# Mutating a nanobody against a MaoC-like domain-containing protein

The target is a MaoC-like domain-containing protein from Planococcaceae.

Target sequence: MIELPTIIKNPIAPIDLVKYSGASGDFNEIHTVPAVAQSQGLSGIIVHGMFVMGWAAAAIEEWFPNQQLKSLSVRFQAVTHTETVLKITGTMLTENEGEVWIEDNQGNSKLKGAFVLKDSQK

Starting nanobody: QVQLVESGGGSVQAGGSLRLSCAASGSGIRVLLMGWYRQAPGKQRELVAAIISGGITDYADFVKGRFTISRDNAKNTVYLQMNSLKPEDTAVYYCKAILVSLSDDEEMSLYWGQGTQVTVSS

The two are predicted to dock like this:
């Protein structure tokens, strides 16, 4: 089991979520309109699941720049609000298989995932 | 348990056409995004085209109307029609899929295909 270097991401601004909604096609107003998010019991707007998973995938590529990701499967543990600092950590379980986690700076889990790298040495 | 099956690559002369196909096999999933990326020797992998749940499409600028992405939702299959091919389009083309579980919408997965070679001769 090998621990991977921690990656810290800059906080996500609300404008980034508006841009991502356009790029992703996810126009659910819980991502862009605070009053809609609050009417659904959230304290404010939340980050798209695909956006958070994208950060996990990017971290894996940063850890292994000479290998290709075959798959990443994640489970969302909690919503992520804007202006949240996120820490991305991971471990390798085998030569090609590992786990990835995303937490806020208070240790609250946002995402847990398992990934597989392509075997580049057939 | 999900597999991406790519087909349709090959060699063609400049000005010719090819049609790529990628099918996501598996049960209990819903497709959020399918798309095509390409990687030429010595270059980074780059987006070519993607289609998102709801039918919204995204094309890289270099496509300039030459390529069209389409989807058959019943088969979880995406197609890339490539017309007016140029030698600079030569690359390995990779299918990407982002999926959610029908039984647990907090689970999301990302898969990459094995890649299919497209070669455009001048």
């Amino acid at each position: 089991m090998i621990e991977l270097p921690t990656i810290i991401k800059n906080p996500i601004a609300p404008i980034d979520l508006v841009k991502y909604s356009g790029a992703s096609g996810d126009f659910n107003e819980i991502h862009t309109v605070p009053a809609v998010a609050q009417s659904q019991g959230l304290s404010g707007i939340i980050v798209h699941g695909m956006f958070v998973m994208g950060w996990a995938a990017a971290a894996i590529e940063e850890w292994f720049p000479n290998q290709q990701l075959k798959s990443l499967s994640v489970r969302f543990q909690a919503v992520t609000h804007t202006e949240t600092v996120l820490k991305i950590t991971g471990t390798m379980l085998t030569e090609n298989e590992g786990e990835v986690w995303i937490e806020d700076n208070q240790g609250n889990s946002k995402l847990k995932g398992a990934f597989v790298l392509k075997d580049s040495q057939k | 348990q999900v597999q991406l099956v790519e087909s349709g690559g090959g060699s063609v002369q400049a000005g010719g056409s090819l049609r790529l196909s990628c099918a996501a096999s598996g049960s209990g999933i819903r497709v959020l995004l399918m798309g095509w990326y390409r990687q030429a020797p010595g270059k980074q992998r780059e987006l070519v085209a993607a289609i998102i749940s709801g039918g919204i499409t995204d094309y890289a600028d270099f496509v300039k109307g030459r390529f069209t992405i389409s989807r058959d939702n019943a088969k979880n299959t995406v197609y890339l029609q490539m017309n007016s091919l140029k030698p600079e389009d030569t690359a390995v083309y990779y299918c990407k899929a982002i999926l959610v579980s029908l039984s647990d919408d907090e689970e999301m997965s990302l898969y990459w295909g094995q890649g299919t070679q497209v070669t455009v001769s001048s």

All structures and outcomes here are computed predictions, and real binding may differ.

## I52→D, S109→T and L110→F

The starting nanobody is the first incumbent, the design to beat. Combining I52→D in CDR2 with S109→T and L110→F in CDR3 is expected to hurt greatly.

In the incumbent, I52 grazes target G25, and S109 hydrogen-bonds to target S73. L110 lies against target M53 while its backbone pairs with target L72. The model cannot place the variant reliably, so its contacts are unknown and no single mutation can be blamed.

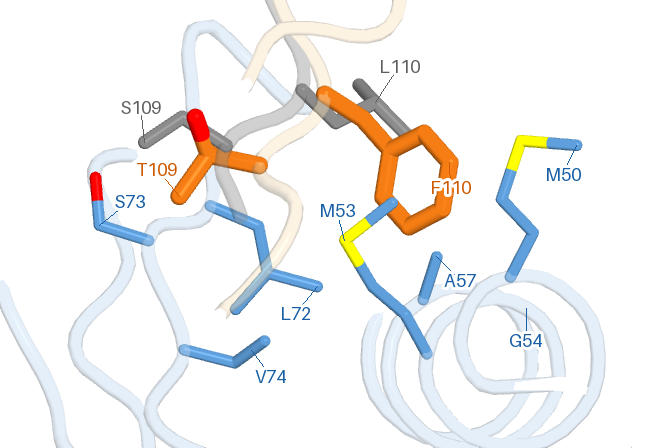
L110→F and S109→T overlaid on the incumbent's pose, with old side chains gray, new ones orange, and target residues including M53, L72 and S73 blue. Only one of the repeated predictions is pictured each time, with dashes for its possible hydrogen bonds; the text goes by what most predictions agree on, which may be fewer bonds.

## L32→N, I98→M and L110→D

With L32→N in CDR1 and I98→M and L110→D in CDR3, the nanobody is far less likely to bind, by the model.

All three original side chains meet target methionines: L32 brushes M50, I98 contacts M50 and M53, and L110 contacts M53. No dependable pose emerges for the variant. Burying an amide or a carboxylate against this nonpolar patch would mean stripping away water without replacing its hydrogen bonds, a plausible cause.

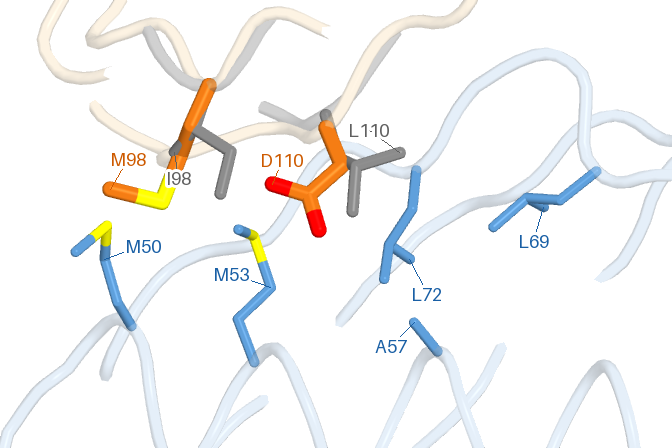
L110→D and I98→M overlaid on the incumbent's pose, near target M50, M53 and L72.

## E106→M, M108→V and S109→Q

The CDR3 mutations E106→M, M108→V and S109→Q are together expected to hurt badly.

E106 forms a salt bridge with target R75, and M108 nestles among target G49, M50, M53 and F76. Their backbones bond to target F76 and V74, respectively, as neighboring strands do in a β-sheet. The variant removes the charge, shortens residue 108 and enlarges the serine facing target S73. Its placement is uncertain, and these effects cannot be separated.

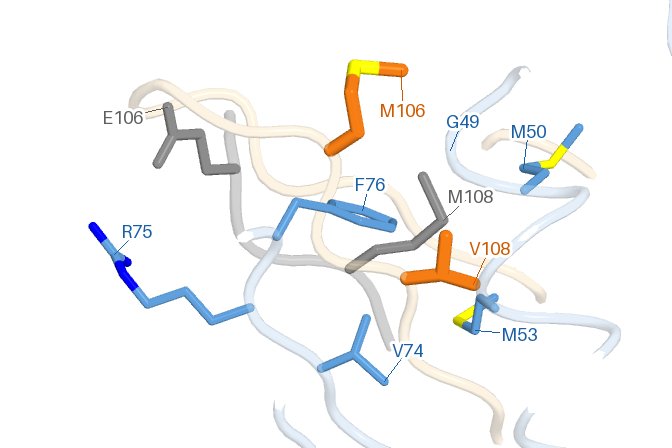
M108→V and E106→M overlaid on the incumbent's pose, near target M50, M53, R75 and F76.

## M108→L

On its own, M108→L makes binding far less likely in the model.

Leucine is hydrophobic and similar in volume to methionine, yet the complex no longer has a convincing pose. Being shorter and branched, leucine may fail to reach across target G49, M50, M53 and F76, a limitation valine would share. Hydrophobicity alone appears insufficient here.

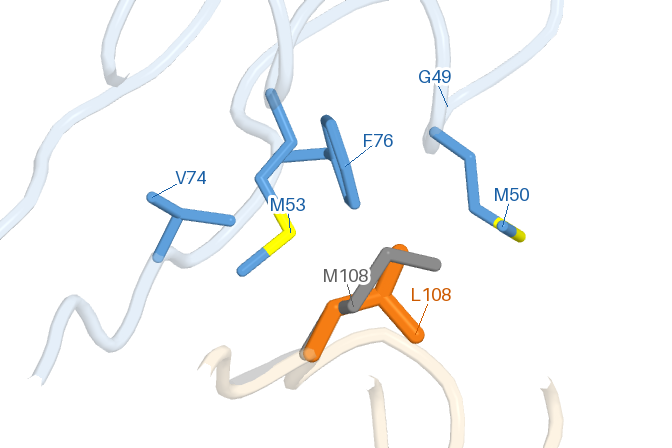
M108→L beside target G49, M50, M53 and F76.

## E106→L, E107→I and M108→W

Changing CDR3 by E106→L, E107→I and M108→W is expected to help, and this variant becomes the incumbent.

W108 retains the contacts with target G49, M50, M53 and F76, consistent with a site that suits a long nonpolar side chain. L106 trades the salt bridge for packing against target R75, and I107 also rests on that arginine, which E107 only skimmed. Arginine's methylene groups can accommodate such hydrophobic neighbors. The backbone bonds to target V74 and F76 survive, although I98 loses its packing with target M53, as does S109 with target S73. The gain belongs to the three mutations as a set.

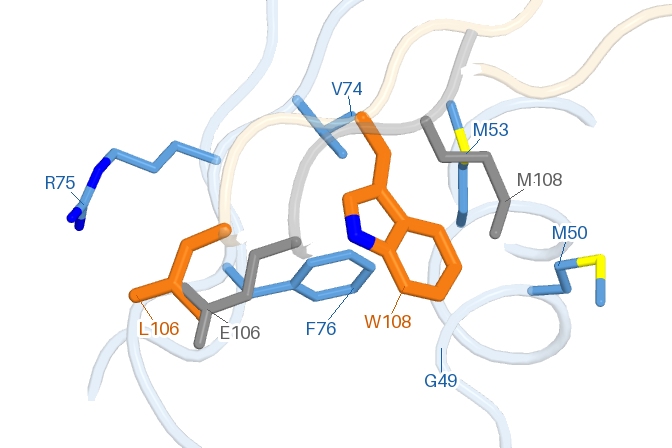
M108→W and E106→L with target M50, M53, R75 and F76.

## D58→E, S109→R and L110→P

A variant carrying D58→E in CDR2 and S109→R and L110→P in CDR3 is modelled as much less likely to bind.

D58 has no stable target partner, whereas S109 hydrogen-bonds to target S73 and L110 pairs with the backbone of target L72. Proline lacks an amide hydrogen and fits poorly in a strand, so it may disrupt that pairing. With three mutations and no trustworthy pose, this remains an inference.

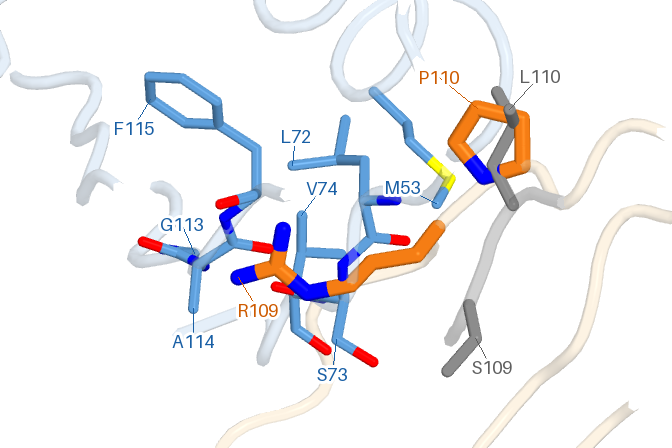
L110→P and S109→R overlaid on the incumbent's pose, near target M53, L72 and S73.

## D104→S, L106→I and L110→V

Together, D104→S, L106→I and L110→V in CDR3 are expected to hurt severely.

Serine cannot reproduce the salt bridge from D104 to target R75. The other mutations put β-branched side chains where the nanobody pairs with target F76 and L72. Such residues generally favor strands, but that tendency is evidently not enough, as the model finds no reliable arrangement.

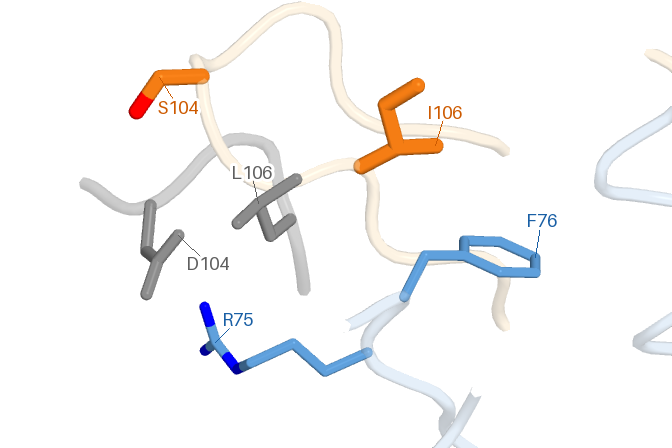
L106→I and D104→S beside target R75 and F76.

## L110→T

The single mutation L110→T leaves the nanobody far less likely to bind, by the model.

The only steady contact of L110 in this incumbent is its backbone bond to target L72, which threonine could also make. The contacts therefore do not explain why the pose becomes unreliable. Leucine may help shield the paired strands from water, a task less suited to a small polar residue.

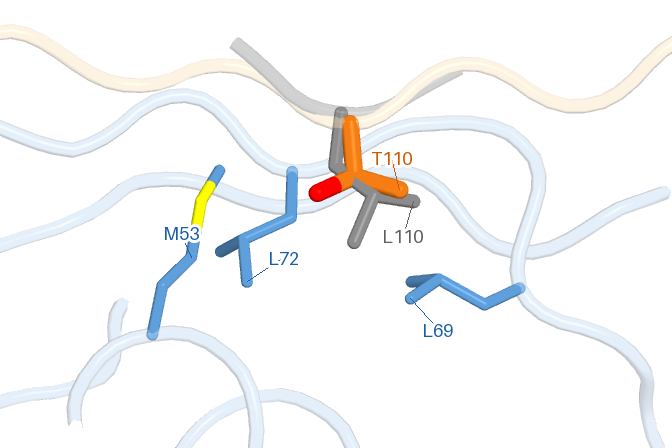
L110→T overlaid on the incumbent's pose, near target M53, L69 and L72.

## D104→E, L106→D and S109→Q

The CDR3 combination D104→E, L106→D and S109→Q is expected to hurt.

E104 keeps the salt bridge to target R75, and D106 forms another in place of leucine's packing. Q109 touches target S73 without serine's hydrogen bond. An added salt bridge thus guarantees no gain, perhaps because exposed charges are already well satisfied by water, though the lost hydrogen bond could also matter.

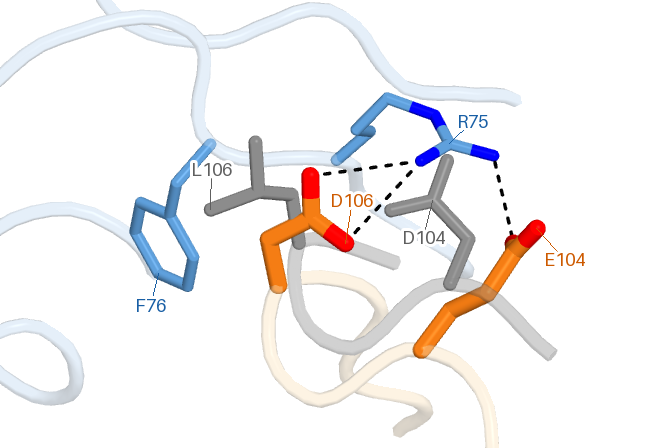
L106→D and D104→E beside target R75 and F76.

## L32→F, L110→F and Y111→R

Introducing L32→F in CDR1 with L110→F and Y111→R in CDR3 makes predicted binding much less likely.

F110 gains contacts with target M53, A57, L69 and L72, but the pose shifts. Nanobody residues 32 and 33 leave target M50, and W108 loses target G49 and M53. R111 still contacts target S71, as tyrosine does, while bringing a positive charge near target K70. Extra packing in one place may have come at the expense of the wider fit.

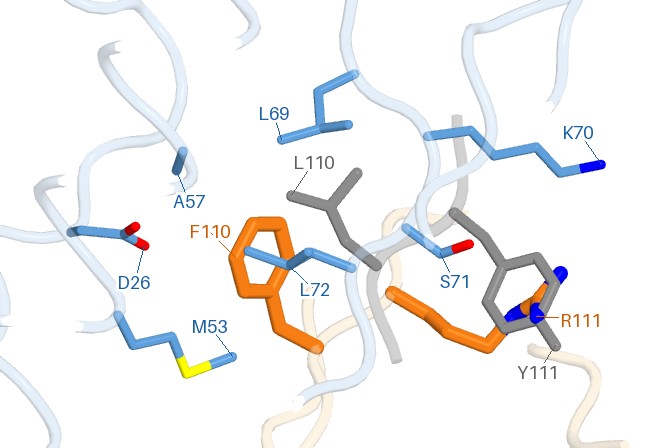
L110→F and Y111→R with target M53, A57, K70 and S71.

## I98→F

Enlarging a CDR3 side chain by I98→F is expected to hurt.

I98 contacts target M50, and phenylalanine reaches target M53 as well. However, the nanobody moves: its L33 leaves target M50, and the backbone hydrogen bond to target K118 passes from its G113 to its Q114. The ring probably needs more room than the incumbent's pose allows.

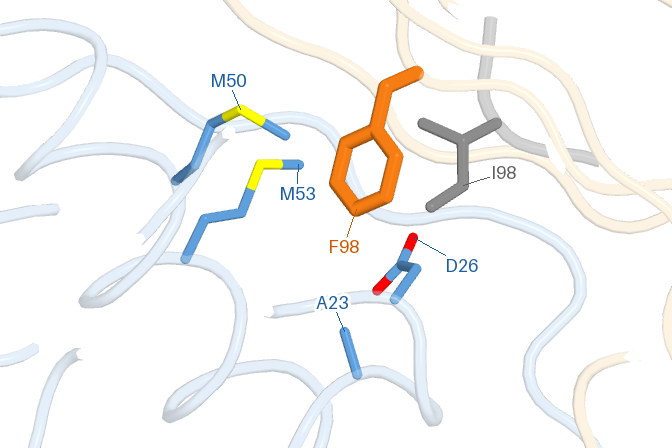
I98→F near target A23, D26, M50 and M53.

## D58→N

In CDR2, D58→N makes the nanobody more likely to bind, by the model, and is carried forward.

Aspartate makes no lasting contact, whereas asparagine hydrogen-bonds to the backbone of target A23, in a helix. The two side chains are nearly the same size, but the neutral amide can donate a hydrogen bond and is easier to remove from water. Either property could account for the gain.

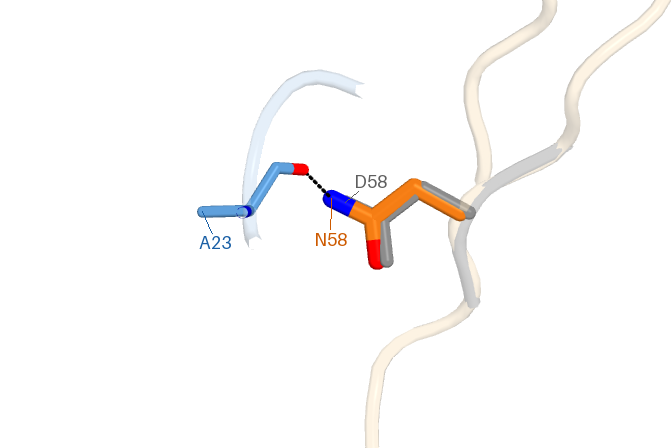
D58→N beside target A23, with the earlier nanobody overlaid on the new pose.

## V31→A, L99→T and S109→G

Trimming side chains through V31→A in CDR1 and L99→T and S109→G in CDR3 is expected to hurt.

Positions 31 and 99 have no consistent target contact before or after. G109 loses the hydrogen bond to target S73 and only brushes the surface, although L110 regains target M53. Glycine may loosen the paired strand, or the other mutations may alter the loops indirectly.

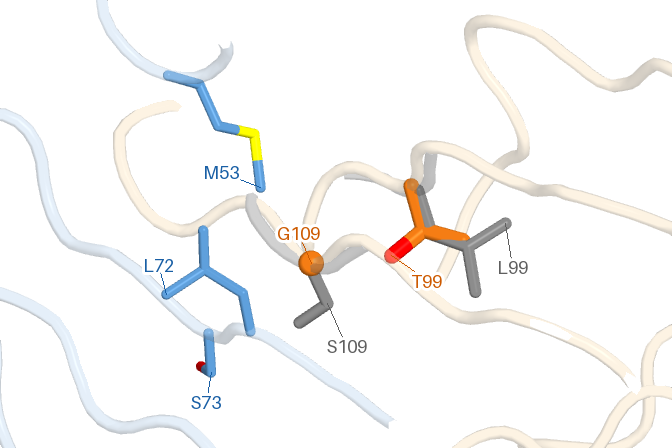
S109→G and L99→T with target M53, L72 and S73.

## L33→R, D105→P and I107→S

Combining L33→R in CDR1 with D105→P and I107→S in CDR3 is expected to help, so all three enter the incumbent.

R33 contacts target M50 as leucine does, presumably through its hydrocarbon stem. Position 105 has no steady target partner in either design, and S107 gives up isoleucine's packing on target R75. These contacts do not explain the gain. Proline might stiffen the loop in a useful shape, but no variant isolates it.

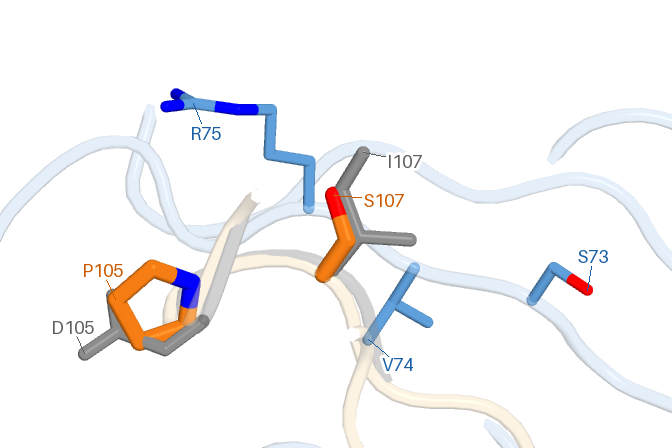
I107→S and D105→P near target S73, V74 and R75.

## R33→L, I52→S and S109→G

With R33→L, I52→S and S109→G, one in each CDR, the model finds binding less likely.

L33 preserves the contact with target M50. However, I52 now rests on target G25 and S109 on target S73, and their smaller replacements make only glancing contacts. Lost packing is a reasonable explanation, although the reversal at position 33 may contribute.

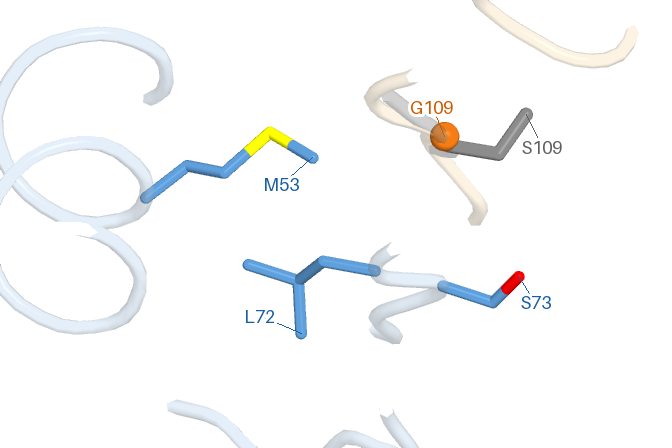
S109→G beside target M53, L72 and S73.

## The resulting design

The best design carries L33→R, D58→N, D105→P, E106→L, E107→S and M108→W. By the model, it is far more likely to bind than the starting nanobody, and its interface is predicted with confidence.

Final sequence: QVQLVESGGGSVQAGGSLRLSCAASGSGIRVLRMGWYRQAPGKQRELVAAIISGGITNYADFVKGRFTISRDNAKNTVYLQMNSLKPEDTAVYYCKAILVSLSDPLSWSLYWGQGTQVTVSS

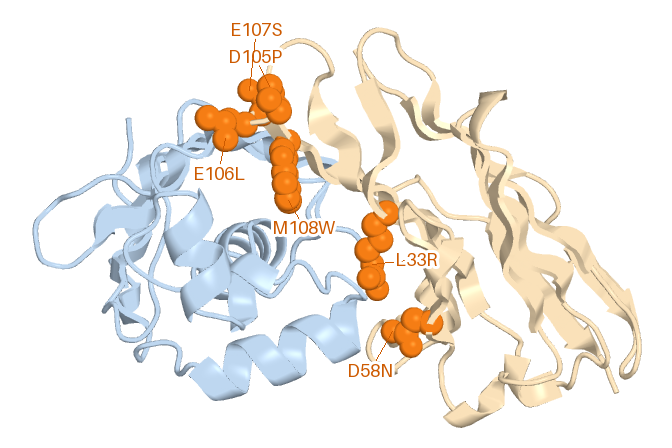
The final complex, with the target pale blue, the nanobody pale orange and side chains that differ from the start as orange spheres.

## What the target wants from a binder

The predictions favor a nanobody strand whose residues 106, 108, 110 and 112 pair with the backbone of target F76, V74, L72 and K70. Position 108 suits a long nonpolar side chain, tryptophan or methionine, against target M50 and M53. Leucine is preferred at 110: every variant replacing it fares far worse, though only threonine is tested alone. Serine at 109 faces target S73, and an acid at 104 with leucine at 106 engages target R75.

Around this strand, nanobody L32, R33 and I98 cover target M50, I52 meets target G25, and framework Q39 and R45 hydrogen-bond to target Q68. Asparagine is favored over aspartate at 58, although its bond to target A23 is not among the final design's steady contacts.

The predictions argue against shorter branched residues at 108, phenylalanine at 98 and, less certainly, glycine at 109 or a positive charge beside target K70. Added bulk that displaces the nanobody is disfavored even when it creates new contacts.